Side-chain edits in a minibinder against CtpA

The target is the carboxy-terminal processing protease CtpA, and the sequence used here may be just one domain of it. The binding site is a helical surface rich in alanine and other nonpolar residues, with charged residues at both ends and a short loop alongside. All structures and binding effects described here are computed, and none has been measured.

The target sequence is: MHEQLLTSVLSDLNSSSVDITSSAVISTDGLPIAHLLPDSVDADRVGAMSAALLALGNRTTRELACGELEQVIVKGKTGYTLLIQAGGSNVLCLTAKESAKLGLILLDARRAARSIVDITK

The starting binder, 65 residues long, is: MSERERQIRTQFRIHLPYYKEAVRAGADIDELVAAFRRFLERLGGFSDRTIDEAERALRKALEER

Co-folded model of the target and the binder:
């Protein structure tokens, strides 16, 4: 059972930046495995949204010859939603405030993704 | 209706609107159908026949829009 270890990774990630607002580990096919999401957010819907975004991202990188998909960045007016590949089987999903410095958030997210790979391999 | 049948119906209903939007934006139907099949396999507790039926229903729904 990886859920407790993964939740610890998510907790550490959320604590690393005041700008990170939520996070989840989701299989690439859309199953939430661990999550620290607001009660108002349905983890199953986040999983479904993630699978759809990955499919479109995979299509995009394939058609434009950008290589294997590594991440999806969705910027809204008030914040970000990021999907970061965590090995071949999972993605790290996180949300961040608009004030976030994207480069710093990505650094922390990639560190967390490496931990997720180590836990789930 | 069994609990497992209810579960698959709920998950189908959750995934379909996002998948439809992705297909309208150009996502590959085959990739989405394969992902949903793997999702059900990972979730567990479904027969291959049940998964095959859900897969066919999803493909049909995505192709209609």
């Amino acid at each position: 059972m990886h859920e407790q270890l993964l939740t610890s990774v998510l907790s550490d990630l959320n604590s690393s930046s005041v700008d990170i607002t939520s996070s989840a580990v989701i299989s690439t096919d859309g199953l939430p495995i661990a999550h620290l999401l607001p009660d108002s957010v349905d983890a199953d819907r986040v999983g479904a949204m993630s699978a759809a975004l990955l499919a479109l991202g995979n299509r995009t990188t394939r058609e434009l010859a950008c290589g294997e998909l590594e991440q999806v960045i969705v910027k809204g007016k008030t914040g970000y939603t990021l999907l970061i590949q965590a090995g071949g089987s999972n993605v790290l999903c996180l949300t961040a405030k608009e004030s976030a410095k994207l480069g710093l958030i990505l650094l922390d997210a990639r560190r967390a993704a490496r931990s997720i790979v180590d836990i789930t391999k | 209706m069994s609990e497992r049948e209810r579960q698959i119906r709920t998950q189908f209903r959750i995934h379909l609107p996002y998948y439809k939007e992705a297909v309208r934006a150009g996502a590959d139907i085959d990739e989405l159908v394969a992902a949903f099949r793997r999702f059900l396999e990972r979730l567990g507790g479904f027969s291959d026949r049940t998964i095959d039926e859900a897969e066919r229903a999803l493909r049909k729904a995505l192709e209609e829009r």

The binder's first helix runs along the target from Asp44 to Leu56. A connecting loop passes target Arg59 and Arg62, and the second helix returns across the target loop that holds Asp29, Gly30 and Leu31. Each variant is made from the best design so far and compared with it.

The first variant changes binder Phe39 to Leu. In this model, the edit appears to leave the binder far worse at binding the target. Phe39, in the second helix, lies against target Asp29, Gly30 and Leu31 and makes a backbone hydrogen bond to Asp29. With leucine, the binder cannot be placed reliably on the target. Glycine has no side chain, so the loop may offer a flat surface that suits a ring better than a branched chain. Phe39 stays.

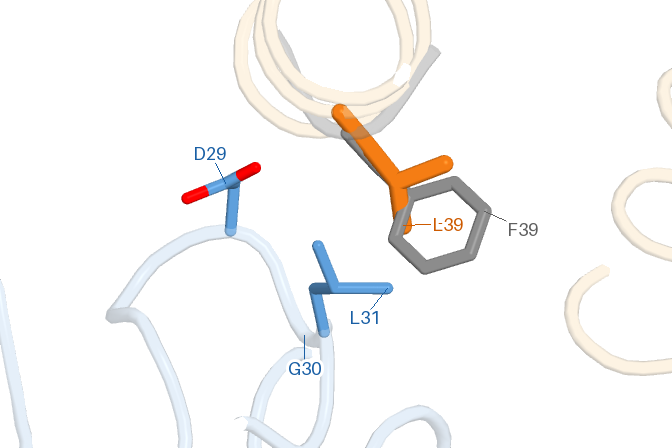
Binder Phe39 to Leu, with the old side chain in gray, the new one in orange, and target Asp29, Gly30 and Leu31 in blue. Only one of the repeated predictions is pictured each time, with dashes for its possible hydrogen bonds; the text goes by what most predictions agree on, which may be fewer bonds.

The Phe39 to Gln variant is predicted to bind far less tightly than the best design so far. Glutamine puts a flexible, polar amide where the ring covered the target loop, and no dependable bound structure emerges. Losing that nonpolar cover is a plausible cause, and the edit is dropped.

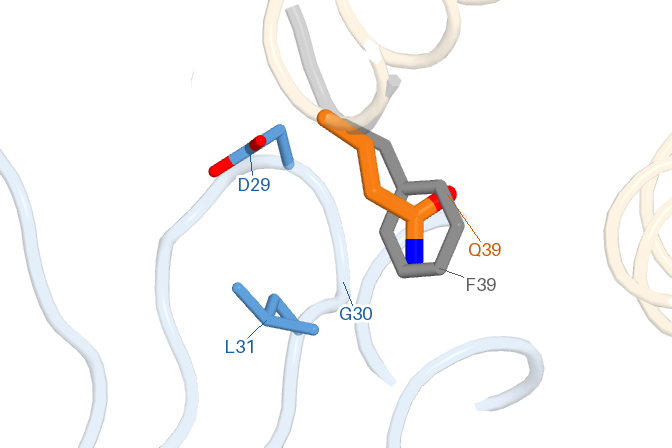
Binder Phe39 to Gln, beside target Asp29, Gly30 and Leu31.

Once Thr50 is changed to Ala, the binder is expected to grip the target about as tightly as before. This position is in the third helix, where neither residue makes lasting contact with the target. Binder Tyr19 loses touch with target Ala52 at no evident cost. Thr50 stays.

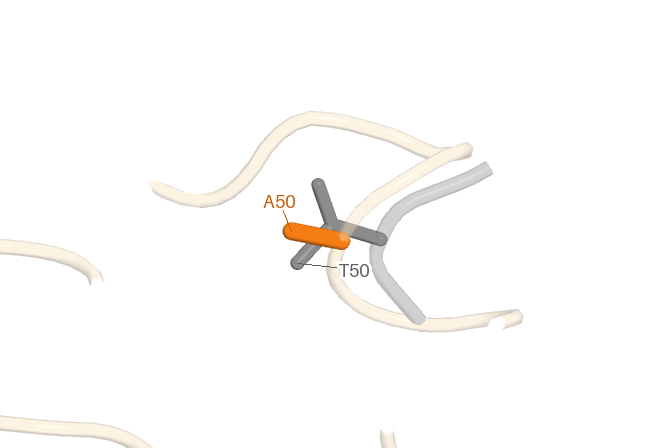
Binder Thr50 to Ala, with no target residue near enough to draw.

The next variant combines Thr10 to Arg with Ala25 to Gly, and in the model the pair appears to improve binding. Both sit in the binder's first helix. Thr10 has no steady partner, whereas the long, positive arginine forms salt bridges with target Asp42 and Asp44. Glycine gives up most of alanine's contact with target Leu56, and binder Asp28 loses its salt bridge to target Arg62. The new charge pairing plausibly outweighs these losses, though neither edit is tested alone. Both are carried forward.

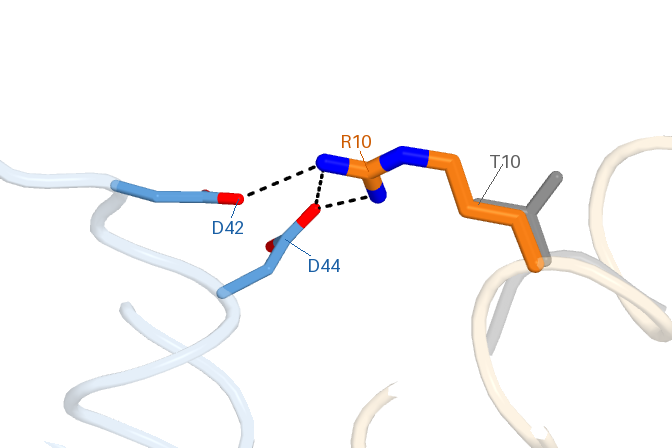
Binder Thr10 to Arg, beside target Asp42 and Asp44.

The Ala35 to Lys variant is computed to bind more tightly than the best design so far. Alanine, in the second helix, touches only target Asp29. Lysine instead lies along target Ala51 and Ala55 and hydrogen bonds to the backbone of target Thr28. Its hydrocarbon stem and polar tip seem suited to spanning helix and loop. Binder Arg38 also gains a salt bridge to target Asp29, while binder Phe39 loses its backbone hydrogen bond. Lys35 is kept.

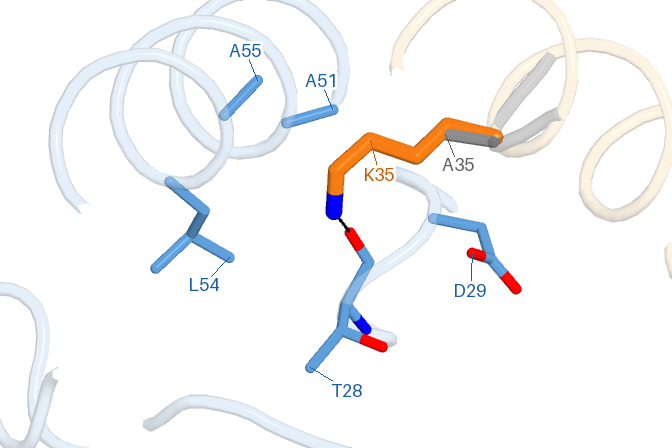
Binder Ala35 to Lys, among target Thr28, Asp29, Ala51, Leu54 and Ala55.

Once Ala27 is changed to Val, the binder is predicted to hold the target about as tightly as the best design so far does. Either residue, in the binder's connecting loop, rests against target Ala55 and Leu56, so the extra bulk finds no new partner. Binder Tyr19 and Ala22 lose contact with target Ala52, as does binder Glu31 with target Ala55, while binder Arg10 settles against target Asp44. The edit is not adopted.

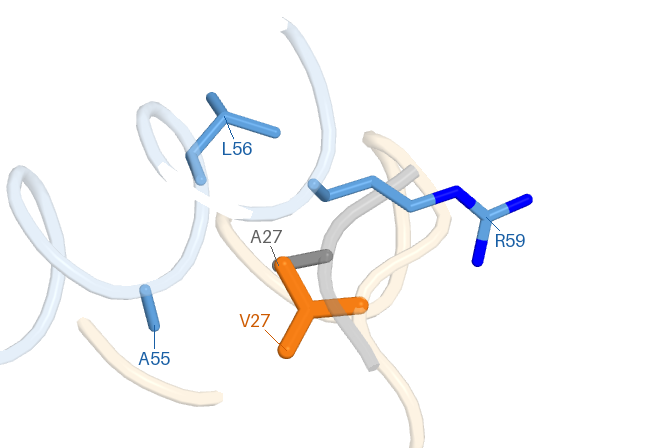
Binder Ala27 to Val, beside target Ala55, Leu56 and Arg59.

Changing Glu31 to Tyr together with Lys35 to Tyr appears, in the model, to leave the binder far worse at binding. Before these second-helix edits, Glu31 touches target Ala55 and hydrogen bonds to target Asn58, and Lys35 spans the target's helix and loop. Afterward the binder has no reliable placement. The bulky rings may fit poorly where flexible chains lay, but the blame cannot be divided. Both edits are dropped.

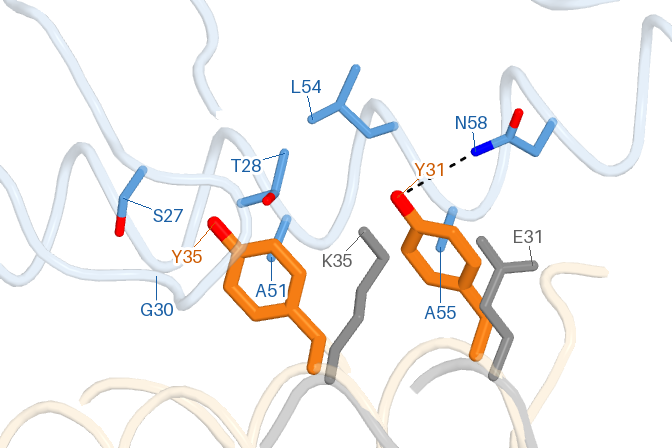
Binder Glu31 to Tyr and Lys35 to Tyr, near target Ser27, Thr28, Gly30, Ala51, Leu54, Ala55 and Asn58.

The variant with Gln11 to Glu and Phe39 to Lys is predicted to bind far less tightly, and its bound structure is uncertain. Binder Gln11, in the first helix, hydrogen bonds to target Asp44, which glutamate would be expected to repel. Lysine at 39 replaces the ring over target Gly30 and Leu31 with a charged chain. Either could do harm, and neither is kept.

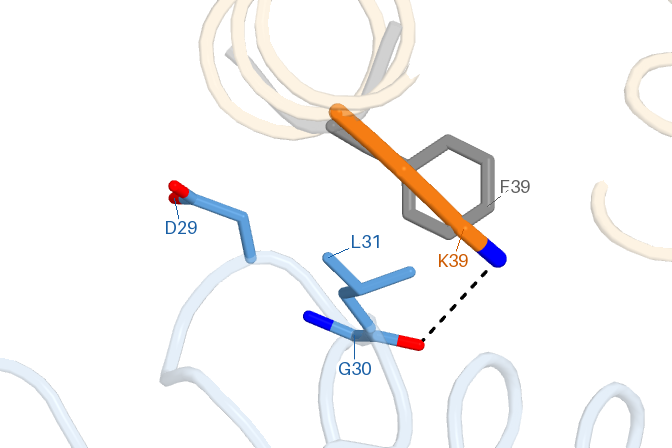
Binder Phe39 to Lys, beside target Asp29, Gly30 and Leu31.

Once Phe39 is changed to Met, the binder is expected to grip far more loosely. Methionine still touches target Asp29 and Leu31 and restores the backbone hydrogen bond, but it misses Gly30. Binder Leu43 now reaches target Leu31, while binder Lys35 leaves target Ala51. Nonpolar character alone seems insufficient here, and Phe39 stays.

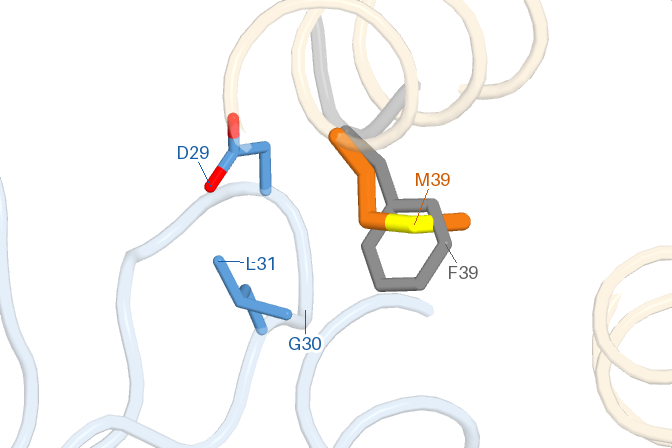
Binder Phe39 to Met, beside target Asp29, Gly30 and Leu31.

In the model, changing Ala27 to Ser appears to make binding far worse. Alanine sits against target Ala55 and Leu56, whereas serine only grazes them. The contacts lost elsewhere are those that valine loses without penalty, so they are an unlikely cause. More probably, a hydroxyl that favors water suits this nonpolar patch poorly. The edit is dropped.

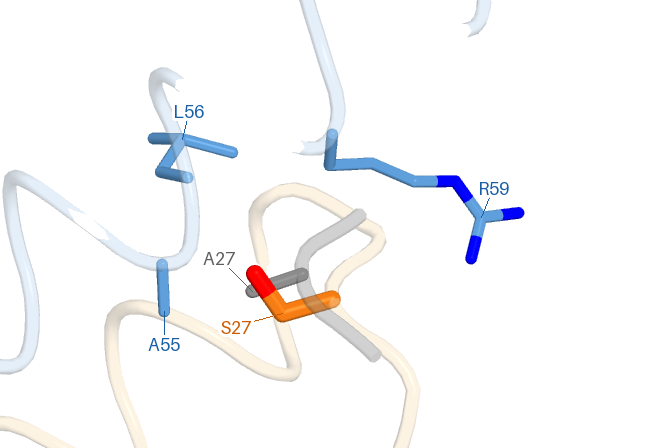
Binder Ala27 to Ser, beside target Ala55, Leu56 and Arg59.

The Phe39 to Leu variant, now made with Arg10, Gly25 and Lys35 in place, is predicted to bind far less tightly than the best design so far. Leucine touches the same target loop residues as phenylalanine, and binder Leu43 gains contact with target Leu31. However, binder Gln11 loses its hydrogen bond to target Asp44, and binder Lys35 leaves target Ala51. Having the same neighbors need not mean fitting equally well, and the ring may help seat the whole binder. Phe39 stays.

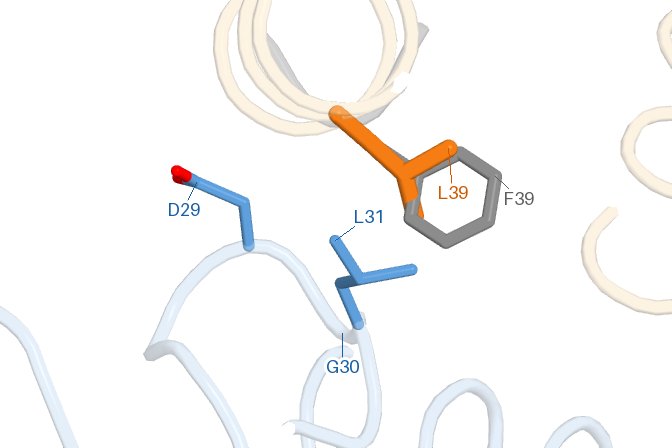
Binder Phe39 to Leu, beside target Asp29, Gly30 and Leu31.

Once Tyr18 is changed to Gly and Arg38 to Gln, the binder is expected to grip more loosely. Tyr18, in the first helix, covers target Ala48 and Met49, while glycine only brushes target Ala52 and tends to destabilize helices. Glutamine, in the second helix, stays against target Asp29 but lacks arginine's salt bridge. Other contacts shift in both directions. Either edit could explain the decline, and both are dropped.

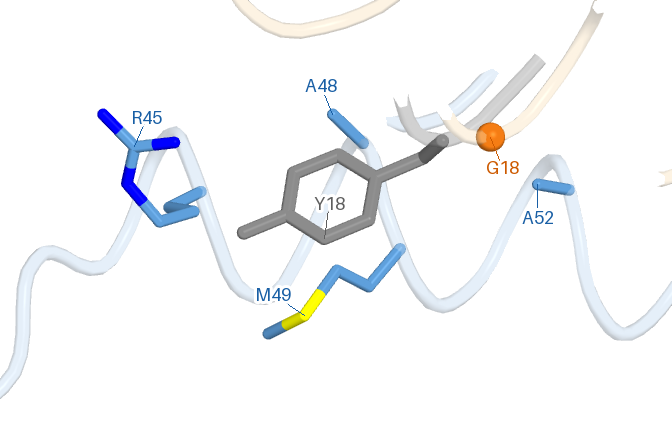
Binder Tyr18 to Gly, near target Arg45, Ala48, Met49 and Ala52.

Combining His15 to Phe with Ala27 to Val appears, in the model, to leave the binder better at binding. His15, in the first helix, touches target Ala48, and the less polar phenylalanine reaches target Gly30 as well. Valine keeps alanine's partners. Binder Phe39 regains its backbone hydrogen bond and binder Leu43 meets target Leu31, although binder Ala22 and Glu31 lose contacts along the target helix. Since valine alone makes no clear difference on this same design, Phe15 probably drives the gain, perhaps with valine's help. Both are carried forward.

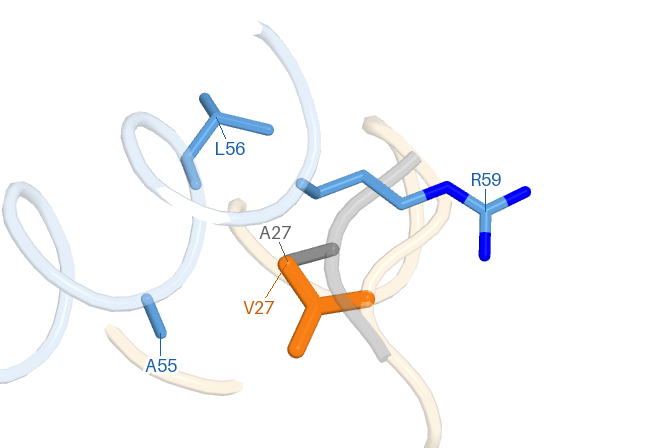
Binder Ala27 to Val, beside target Ala55, Leu56 and Arg59.

The Arg42 to Lys variant is computed to bind about as tightly as the best design so far. Lysine, in the second helix, preserves the salt bridge to target Asp29 but loses arginine's contact with target Ser27 and Leu31. Binder Arg38 gains a salt bridge to Asp29, and binder Phe39 loses its backbone hydrogen bond. Positive charge may be what matters most at 42. Arg42 stays.

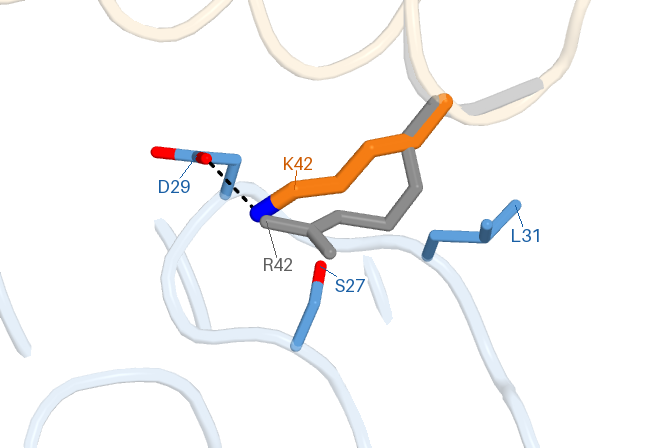
Binder Arg42 to Lys, beside target Ser27, Asp29 and Leu31.

Once Thr50 is changed to Ala in the updated design, the predicted grip is again about the same. Neither residue engages the target. Binder Lys35 and Arg38 gain salt bridges to target Asp29 while binder Phe39 loses its hydrogen bond there, shifts with no clear net effect. The edit is not kept.

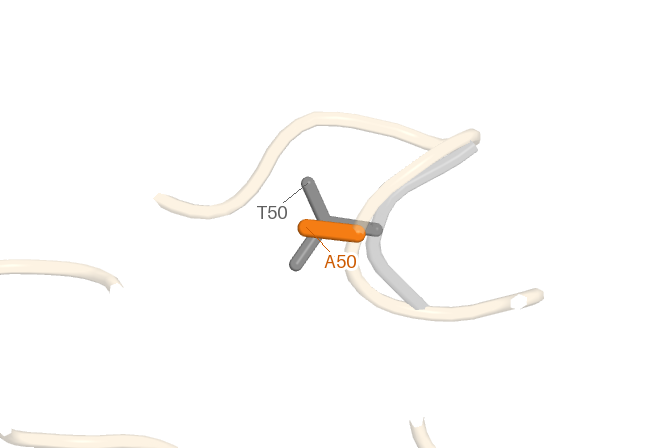
Binder Thr50 to Ala, with no target residue near enough to draw.

In the model, Ile14 to Met together with Leu43 to Ile appears to make binding worse. In the first helix, methionine keeps isoleucine's contacts with target Asp44 and Arg45. In the second, isoleucine, which branches nearer the backbone than leucine, hardly reaches target Leu31. Binder Arg42 gains a hydrogen bond to target Ser27, and binder Phe39 loses its own to target Asp29. Poorer cover of Leu31 is a possible cause, but the edits are not tested apart. Both are dropped.

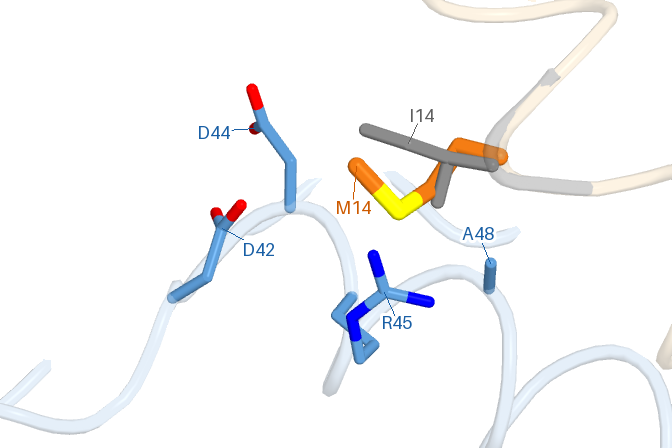
Binder Ile14 to Met, near target Asp42, Asp44, Arg45 and Ala48.

The variant with Gly26 to Tyr and Arg38 to His is predicted to bind far less tightly. Tyrosine keeps glycine's backbone hydrogen bond to target Arg59, and histidine stays against target Asp29 and adds a hydrogen bond, so the local contacts do not explain the result. Farther off, binder Tyr18 leaves target Arg45 and binder Leu43 leaves target Leu31. The connecting loop may need glycine's backbone freedom, or the charge at 38 may matter. Neither edit is kept.

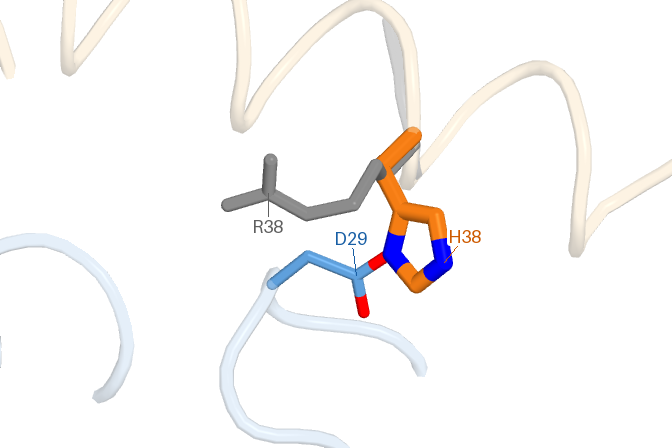
Binder Arg38 to His, beside target Asp29.

The best design overall carries Thr10 to Arg, His15 to Phe, Ala25 to Gly, Ala27 to Val and Ala35 to Lys. It is predicted to bind far better than the starting binder, and its interface is modelled with confidence.

Its sequence is: MSERERQIRRQFRIFLPYYKEAVRGGVDIDELVAKFRRFLERLGGFSDRTIDEAERALRKALEER

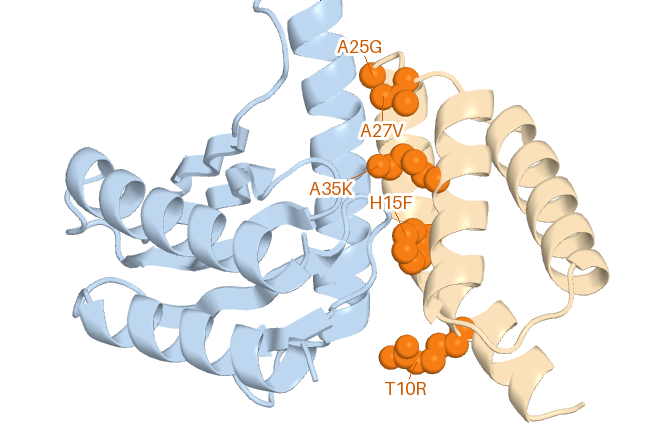
The whole final complex, with the target in pale blue, the binder in pale orange, and side chains that differ from the start as orange spheres.

Against this target, the predictions favor an aromatic, nonpolar center with positive residues around it. The clearest preference is for binder Phe39 over target Asp29, Gly30 and Leu31, where leucine, methionine and glutamine all fare far worse. Binder Phe15, Tyr18 and Leu43 extend this cover across the target loop and onto Ala48 and Met49, though their support comes from paired edits. Binder position 27 favors a small nonpolar residue, alanine or valine, against target Ala55 and Leu56.

Around that center, the predictions favor Lys35 reaching the backbone of target Thr28 and, less certainly, Arg10 facing target Asp42 and Asp44. Arginine and lysine serve about equally at binder position 42, beside target Asp29, as do threonine and alanine at the remote position 50. The clearest things to avoid are losing the ring at 39 and placing serine at 27. Paired edits also suggest caution about an acid at binder position 11, tyrosines at 31 and 35, and replacing Gly26 or Arg38.